The starting design is a 64-residue minibinder of three helices and a C-terminal tail, modelled against ribosomal-protein-alanine N-acetyltransferase from Proteiniclasticum. All structures and binding effects described here come from prediction, not measurement.

Target: MEDMLFETERLYFRALQKEDLEEIMEIWGDDEVMAWSGGAGTREQEERSISFYQTMQKERGFSPYLVLLKETEEAVGVCGFNPPVESFDAELLYHFKKRHWGKGYATESVLGVTQYAKEILHLRSIISSADPRNTSSQKVLEKAGYRYIGMKWYEDLSQEEPTYVWESDETA

Starting design: MSDEEEVRRSVLESLRKTISDEEFDEFIELLRNADIEDSLDSLSTDDFIDVVFRLFMKVFGKKR

Predicted starting complex, target first:
Amino acid sequence: MEDMLFETERLYFRALQKEDLEEIMEIWGDDEVMAWSGGAGTREQEERSISFYQTMQKERGFSPYLVLLKETEEAVGVCGFNPPVESFDAELLYHFKKRHWGKGYATESVLGVTQYAKEILHLRSIISSADPRNTSSQKVLEKAGYRYIGMKWYEDLSQEEPTYVWESDETA
Amino acid sequence: MSDEEEVRRSVLESLRKTISDEEFDEFIELLRNADIEDSLDSLSTDDFIDVVFRLFMKVFGKKR
């Protein structure tokens, strides 16, 4: 588990590397995985995304993380953070390979990355949203203890989305 | 050159490598407009980096 940042019961998490491109194409390059998130990217686009997020991790100290099974070291998804939105310290982002859906990995990952954000990154607040039709993602956020705050407009997808927040107890 | 100026330049140089010349010109225009409105030079390095990454996200980031 080289370069591990943190772990959960079944999973460990590390920053993205350029060598992850084939794994990333099964996630961000997959039409079904990205159906509610603006669609799958091309290989060239995802190479650029990895480079961008490597820079973000280096210079800002957080980014989306590759999620790997401890038992097999197989990558199952991505879970972590996009840059701050409005007054929130980060935006939650997660996508998982279709063959790994229904195993509780998303909920476990969101709980784990949120604890990491609180204890190690010292983030005070995280915003997350999902396409209104993506009921599975909304259930993950509810199970992870994110608080529903209503529908908000998101310019990038030109739609209103159910929006959730997590806030550290120490600031509330 | 201060350490903070080197960090700011390094971030921009790293981002330059990820996009085309045309895309970079568009990004630089967004950054110049933000500087006019928000005086980017007065921000902490962390706040500057957050603004830069948010502007770049409008073009190249992954959507939730």

The binder's first and third helices lie against a target helix bearing Phe52, Thr55 and Glu59. Binder Glu23 and Asp50 pair with target Arg48 and Arg60, respectively. The basic tail, Lys62 to Arg64, reaches toward the target's acidic Glu46, Asp156 and Glu161. Each candidate adds binder mutations to the working design, the best so far, and is compared with it.

## Candidate 1

There is reason to expect that p.Arg54Pro + p.Arg64Leu makes binding weaker. No reliable pose emerges. Leucine cannot reproduce the salt bridges from Arg64 to target Asp156 and Glu161, and proline may disrupt the binder's third helix. The starting design is retained.

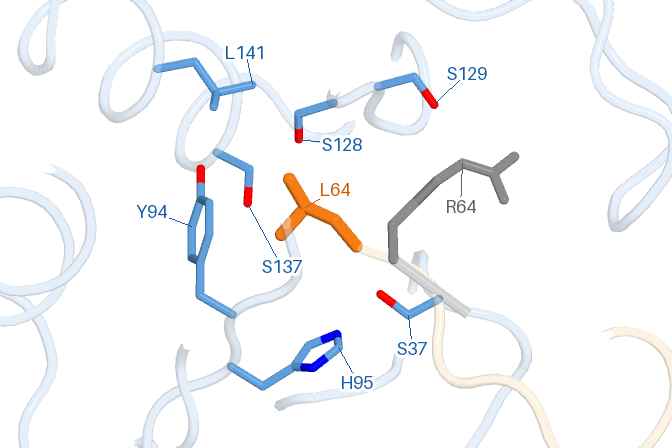
Close-up of p.Arg64Leu with target Ser37, His95 and Ser129, showing the old side chain in gray, the new in orange and target residues in blue. The close-ups each come from a single predicted structure, whose polar contacts are dashed; a bond that most other predictions lack is treated as absent in the text.

## Candidate 2

In the p.Leu15Tyr + p.Phe60Leu + p.Arg64Lys variant, the predicted hold on the target is much weaker. The placement is again uncertain, so contacts cannot explain the loss. Tyrosine may crowd the spot where Leu15 meets target Phe52, and lysine keeps the charge of Arg64 but has fewer hydrogen-bond donors. These mutations are dropped.

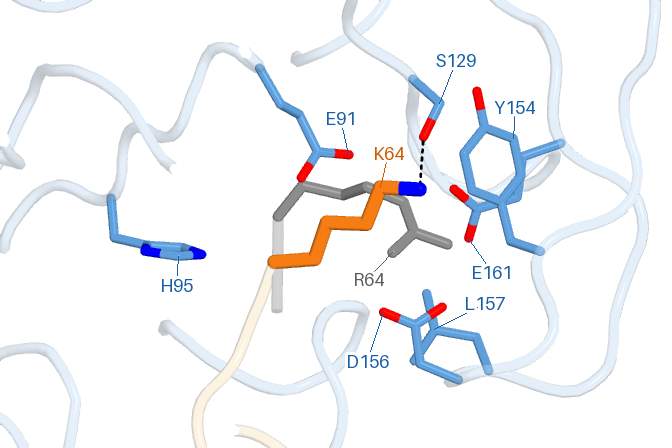
The p.Arg64Lys site with target Tyr154, Asp156 and Glu161.

## Candidate 3

After p.Asp50Asn + p.Phe53Ile + p.Lys63Arg, the predicted affinity is about the same. Asn50 offers target Arg60 a hydrogen bond instead of a salt bridge, while binder Asp46 picks up an ion pair with it. Ile53 still touches target Phe52 but leaves Thr55 and Met56, and Arg63 gains a salt bridge to target Asp156. Gains and losses may cancel, and the starting design stays.

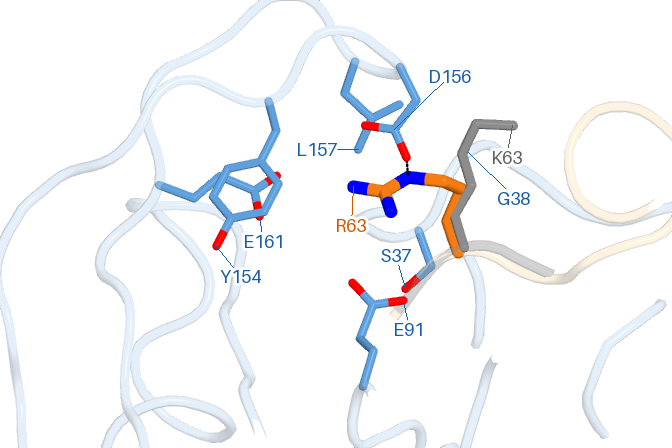
The p.Lys63Arg site with target Ser37, Asp156 and Leu157.

## Candidate 4

There is reason to expect that p.Thr18Leu + p.Met57Phe makes binding much stronger. In the first helix, Thr18 rests on target Ser51; Leu18 also reaches Phe52 and forms a backbone hydrogen bond with Arg48. In the third, Phe57 keeps methionine's target partners, Phe52, Asn82 and Pro83, but presents a rigid ring. Better nonpolar packing around target Phe52 is a plausible cause, though neither mutation is tested alone. This becomes the working design.

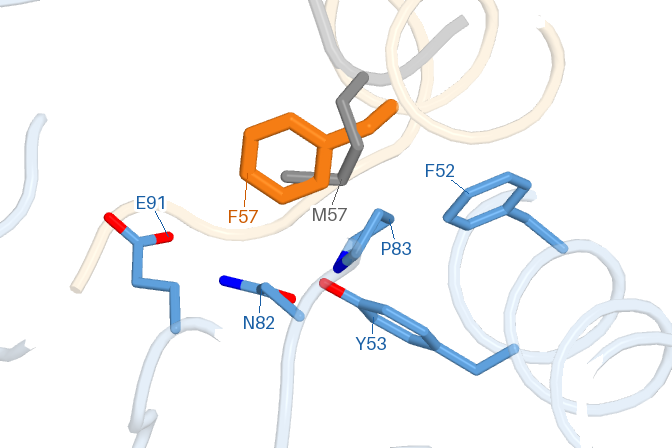
The p.Met57Phe site with target Phe52, Asn82 and Pro83.

## Candidate 5

In the p.Glu23Gln + p.Lys62Ile + p.Arg64His variant, the modelled hold is far weaker. Salt bridges disappear from binder position 23 to target Arg48, from 62 to Glu46, and from 64 to Asp156 and Glu161. Ile62 settles on target Phe52 and Tyr53, and His64 hydrogen-bonds to Ser129 and Asp156, apparently without compensating. The working design is unchanged.

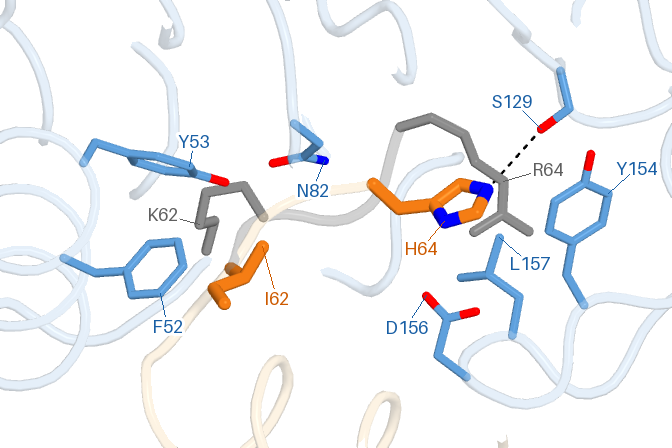
The p.Arg64His and p.Lys62Ile sites with target Phe52, Tyr53, Ser129 and Asp156.

## Candidate 6

After p.Glu23Lys + p.Phe60Leu + p.Lys63Glu, the computed affinity is much lower. Lys23 loses the pairing with target Arg48, and Glu63 brings negative charge close to target Asp156, so both reversals look electrostatically unfavorable. Leu60 keeps target Phe52 but gives up the contacts Phe60 makes with Arg48 and Ser49. None is kept.

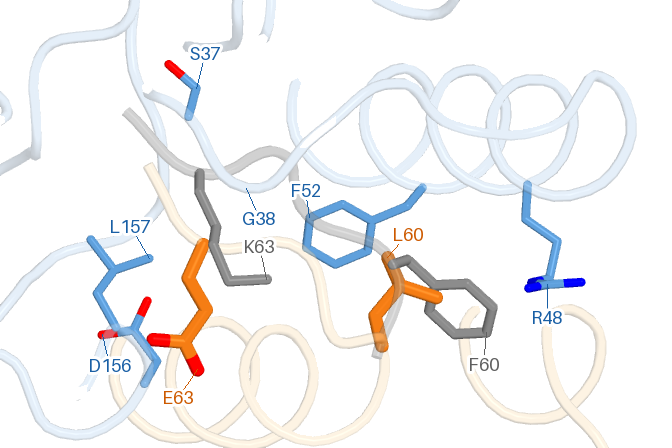
The p.Lys63Glu and p.Phe60Leu sites with target Arg48, Phe52 and Asp156.

## Candidate 7

There is reason to expect that p.Ile19Val + p.Arg54Gln + p.Arg64Thr makes binding weaker. Binder position 19 only grazes target Arg48 with either residue, and Gln54 retains a hydrogen bond to the backbone of target Pro84 but leaves Pro83. Short, neutral Thr64 bonds to target Ser37 and Leu92 but loses the bridges to Asp156 and Glu161, plausibly the larger cost. The candidate is set aside.

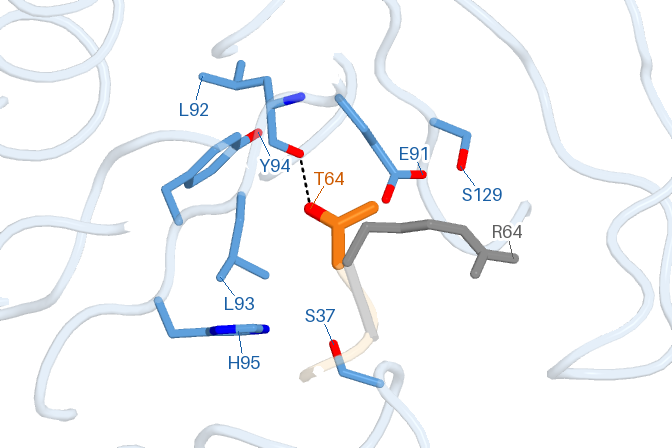
The p.Arg64Thr site with target Ser37, Leu92 and Ser129.

## Candidate 8

In the p.Leu18Tyr + p.Phe56Trp + p.Arg64Lys variant, the predicted hold is much weaker. The complex cannot be placed with confidence, leaving the cause open. Binder Leu18 and Phe56 both lie against target Phe52, where larger rings may not fit, and the tail again loses its terminal arginine. The working design stands.

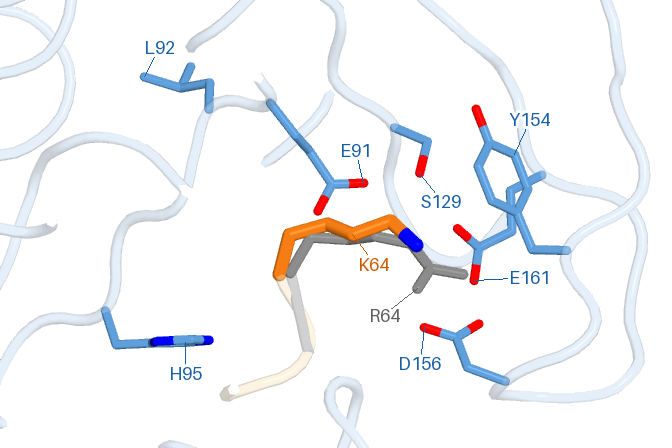
The p.Arg64Lys site with target Ser129, Asp156 and Glu161.

## Candidate 9

After p.Leu18Val + p.Asp50Gln + p.Phe57Ile, the predicted affinity is far lower. Val18 stays on target Ser51 and Phe52 but loses the backbone bond to Arg48. Gln50 forfeits the salt bridge to target Arg60, while Ile57 keeps the ring's partners and adds Tyr53. The lost polar links may matter, but the contacts only partly explain so large a drop. Nothing is carried forward.

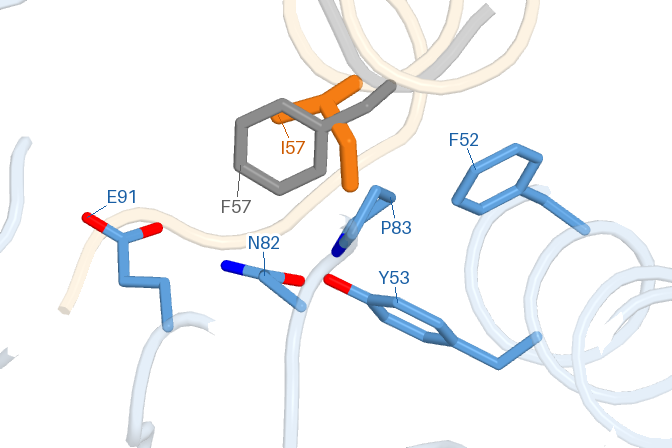
The p.Phe57Ile site with target Phe52, Tyr53, Asn82 and Pro83.

## Candidate 10

There is reason to expect that p.Phe60Met + p.Lys62Met makes binding stronger. Met60 preserves packing against target Arg48 and Phe52. Met62 abandons the salt bridge to target Glu46 and lies against Ser49, Phe52 and Tyr53, while binder Lys63 gains contacts with target Met34 and Gly38. Flexible, unbranched side chains may help the tail settle on this partly aromatic surface. Both mutations join the working design.

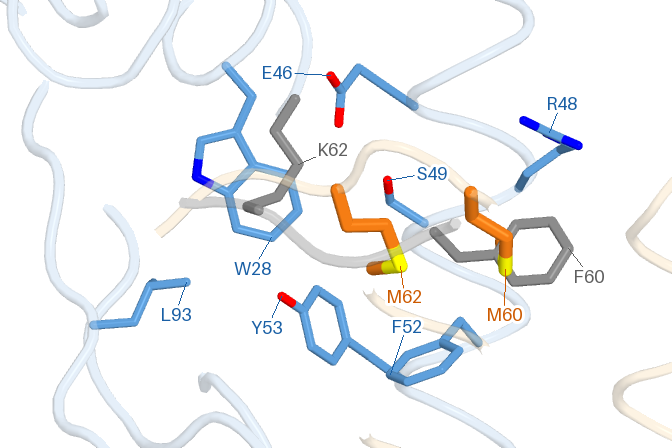
The p.Lys62Met and p.Phe60Met sites with target Glu46, Arg48, Phe52 and Tyr53.

## Candidate 11

In the p.Asp25Ala + p.Asp46Asn variant, the computed hold is much weaker. The binder shifts, and its Val11 and Leu15 leave the target helix. Asp25 has no lasting target contact and Asp46 only brushes target Arg60, so direct contacts explain little. Removing negative charge may affect the binder's fold or orientation. Both mutations are discarded.

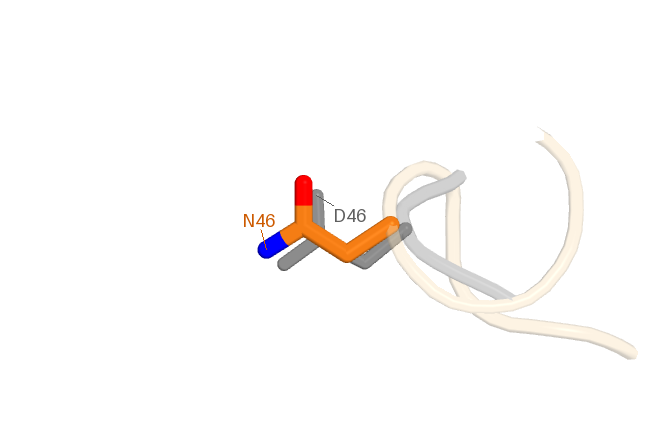
The p.Asp46Asn site, with the previous binder superimposed on the new pose and no target residue near enough to draw.

## Candidate 12

After p.Phe56Met + p.Lys58Ile, the predicted affinity is essentially the same. Met56 takes over the ring's contact with target Phe52, and binder position 58 has no persistent partner before or after. A flexible nonpolar residue therefore seems adequate at 56. The working design is retained.

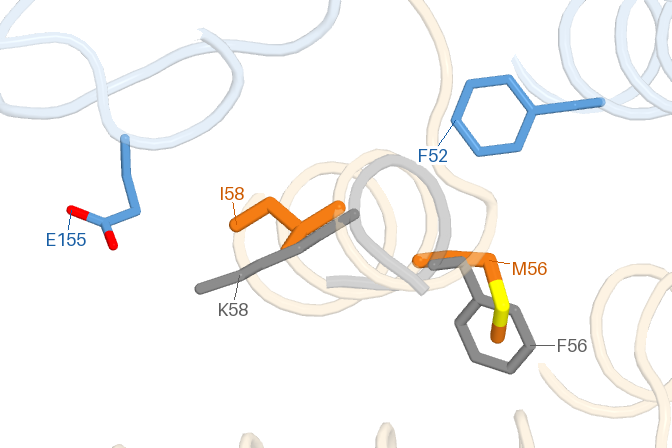
The p.Phe56Met and p.Lys58Ile sites with target Phe52 and Glu155.

## Candidate 13

There is reason to expect that p.Leu15Phe + p.Phe53Leu + p.Arg54Pro makes binding far weaker. The pose moves, and binder positions 15 and 53 both lose their grip on target Phe52 and Thr55. Pro54 touches target Asp156, without the arginine's bonds to Pro83, Pro84 and Glu91. Altered core packing or a distorted third helix could be responsible. These mutations are not kept.

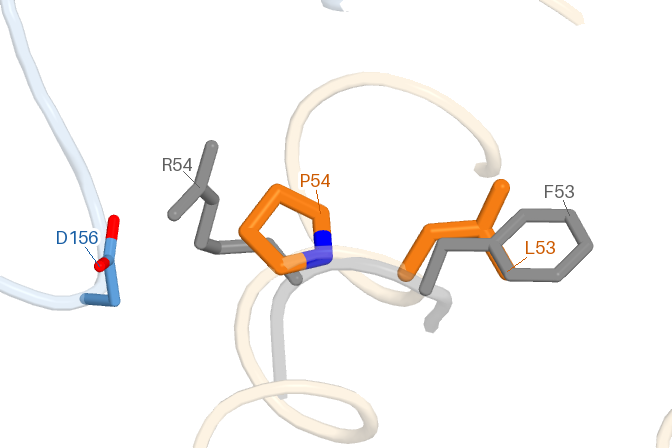
The p.Phe53Leu and p.Arg54Pro sites with target Asp156, the previous binder superimposed on the new pose.

## Candidate 14

In the p.Ser10Tyr + p.Asp46Asn variant, the modelled hold is much weaker. Tyr10 loses the serine's hydrogen bond to target Glu59, and the binder slips much as in candidate 11. The shared p.Asp46Asn is the natural suspect, although it is never tested alone. The working design remains.

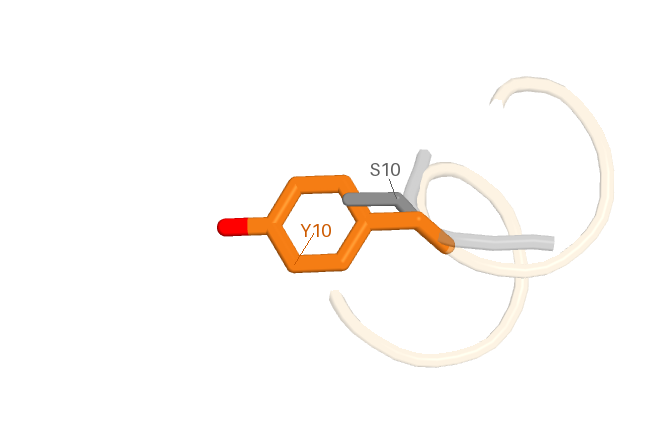
The p.Ser10Tyr site, with the previous binder superimposed on the new pose and no target residue within drawing range.

## Candidate 15

After p.Phe57Thr + p.Met62Gln, the computed affinity is roughly the same. Thr57 still meets target Phe52 and Pro83 but leaves Asn82. Gln62 trades packing on the target's aromatic rings for hydrogen bonds to Ser49 and Tyr53. The effects may offset, and the ring at binder position 57 appears dispensable in this setting. Neither mutation is adopted.

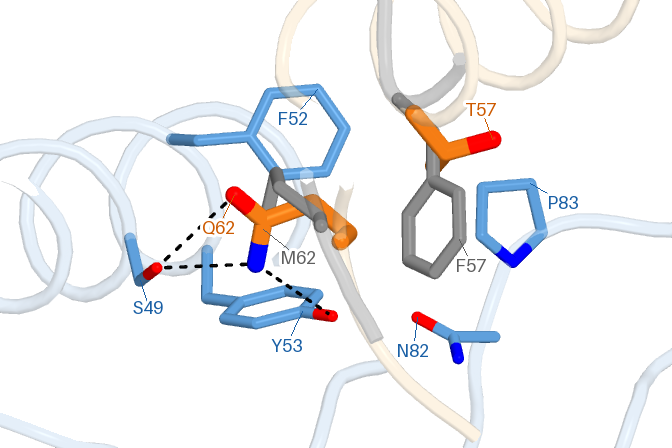
The p.Met62Gln and p.Phe57Thr sites with target Ser49, Phe52, Tyr53 and Pro83.

## Candidate 16

There is reason to expect that p.Val7Arg + p.Ser10Tyr + p.Val52Gln makes binding stronger. Val7 scarcely reaches target Glu59, whereas the longer, positive Arg7 forms a salt bridge and bonds to its backbone. Tyr10 now rests on target Lys58 and Glu59, so tyrosine is not inherently unsuitable there. Binder position 52 stays clear of the target, and binder Asp46 gains a salt bridge to target Arg60. The gain plausibly comes from firmer anchoring at this end of the target helix, and all three mutations are kept.

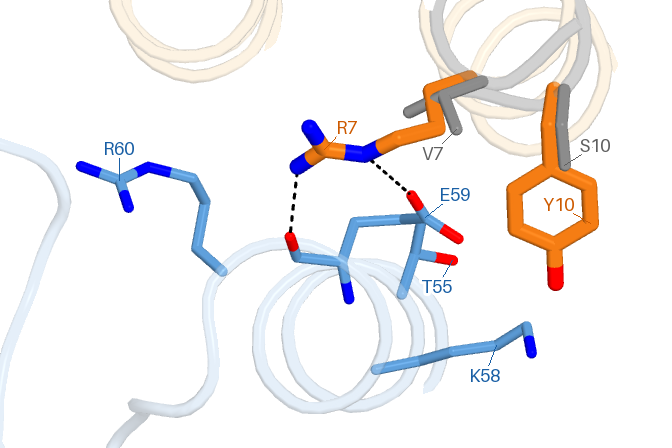
The p.Ser10Tyr and p.Val7Arg sites with target Lys58, Glu59 and Arg60.

## Final design

Candidate 16 is the best overall, with a confidently modelled interface and far stronger predicted binding than the start. It carries p.Val7Arg + p.Ser10Tyr + p.Thr18Leu + p.Val52Gln + p.Met57Phe + p.Phe60Met + p.Lys62Met.

Final sequence: MSDEEERRRYVLESLRKLISDEEFDEFIELLRNADIEDSLDSLSTDDFIDVQFRLFFKVMGMKR

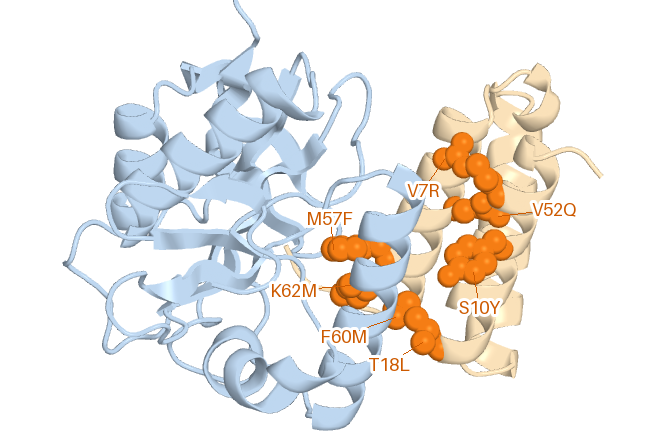
The whole final complex, with the target pale blue, the binder pale orange and side chains that differ from the start as orange spheres.

With the caveat that every mutation is tested alongside others, the predictions favor a largely nonpolar cradle around target Phe52. Binder Leu15, Leu18, Phe53, Phe56, Phe57, Met60 and Met62 form it, with apparent latitude for Met56, or for Thr57 together with Gln62.

Around this core, they favor complementary charge: binder Arg7 beside Tyr10 at target Glu59, Glu23 at Arg48, and Asp46 and Asp50 at Arg60. Binder Arg54 suits target Glu91 and the Pro83 backbone. The tail is best left with a basic residue at 63 and arginine at 64, facing target Asp156 and Glu161.

Every candidate that replaces binder Arg64 or Glu23, or introduces Asn46, Pro54, Leu60, Glu63 or an aromatic ring at 15 or 18, is predicted to bind more weakly, making these the changes to avoid.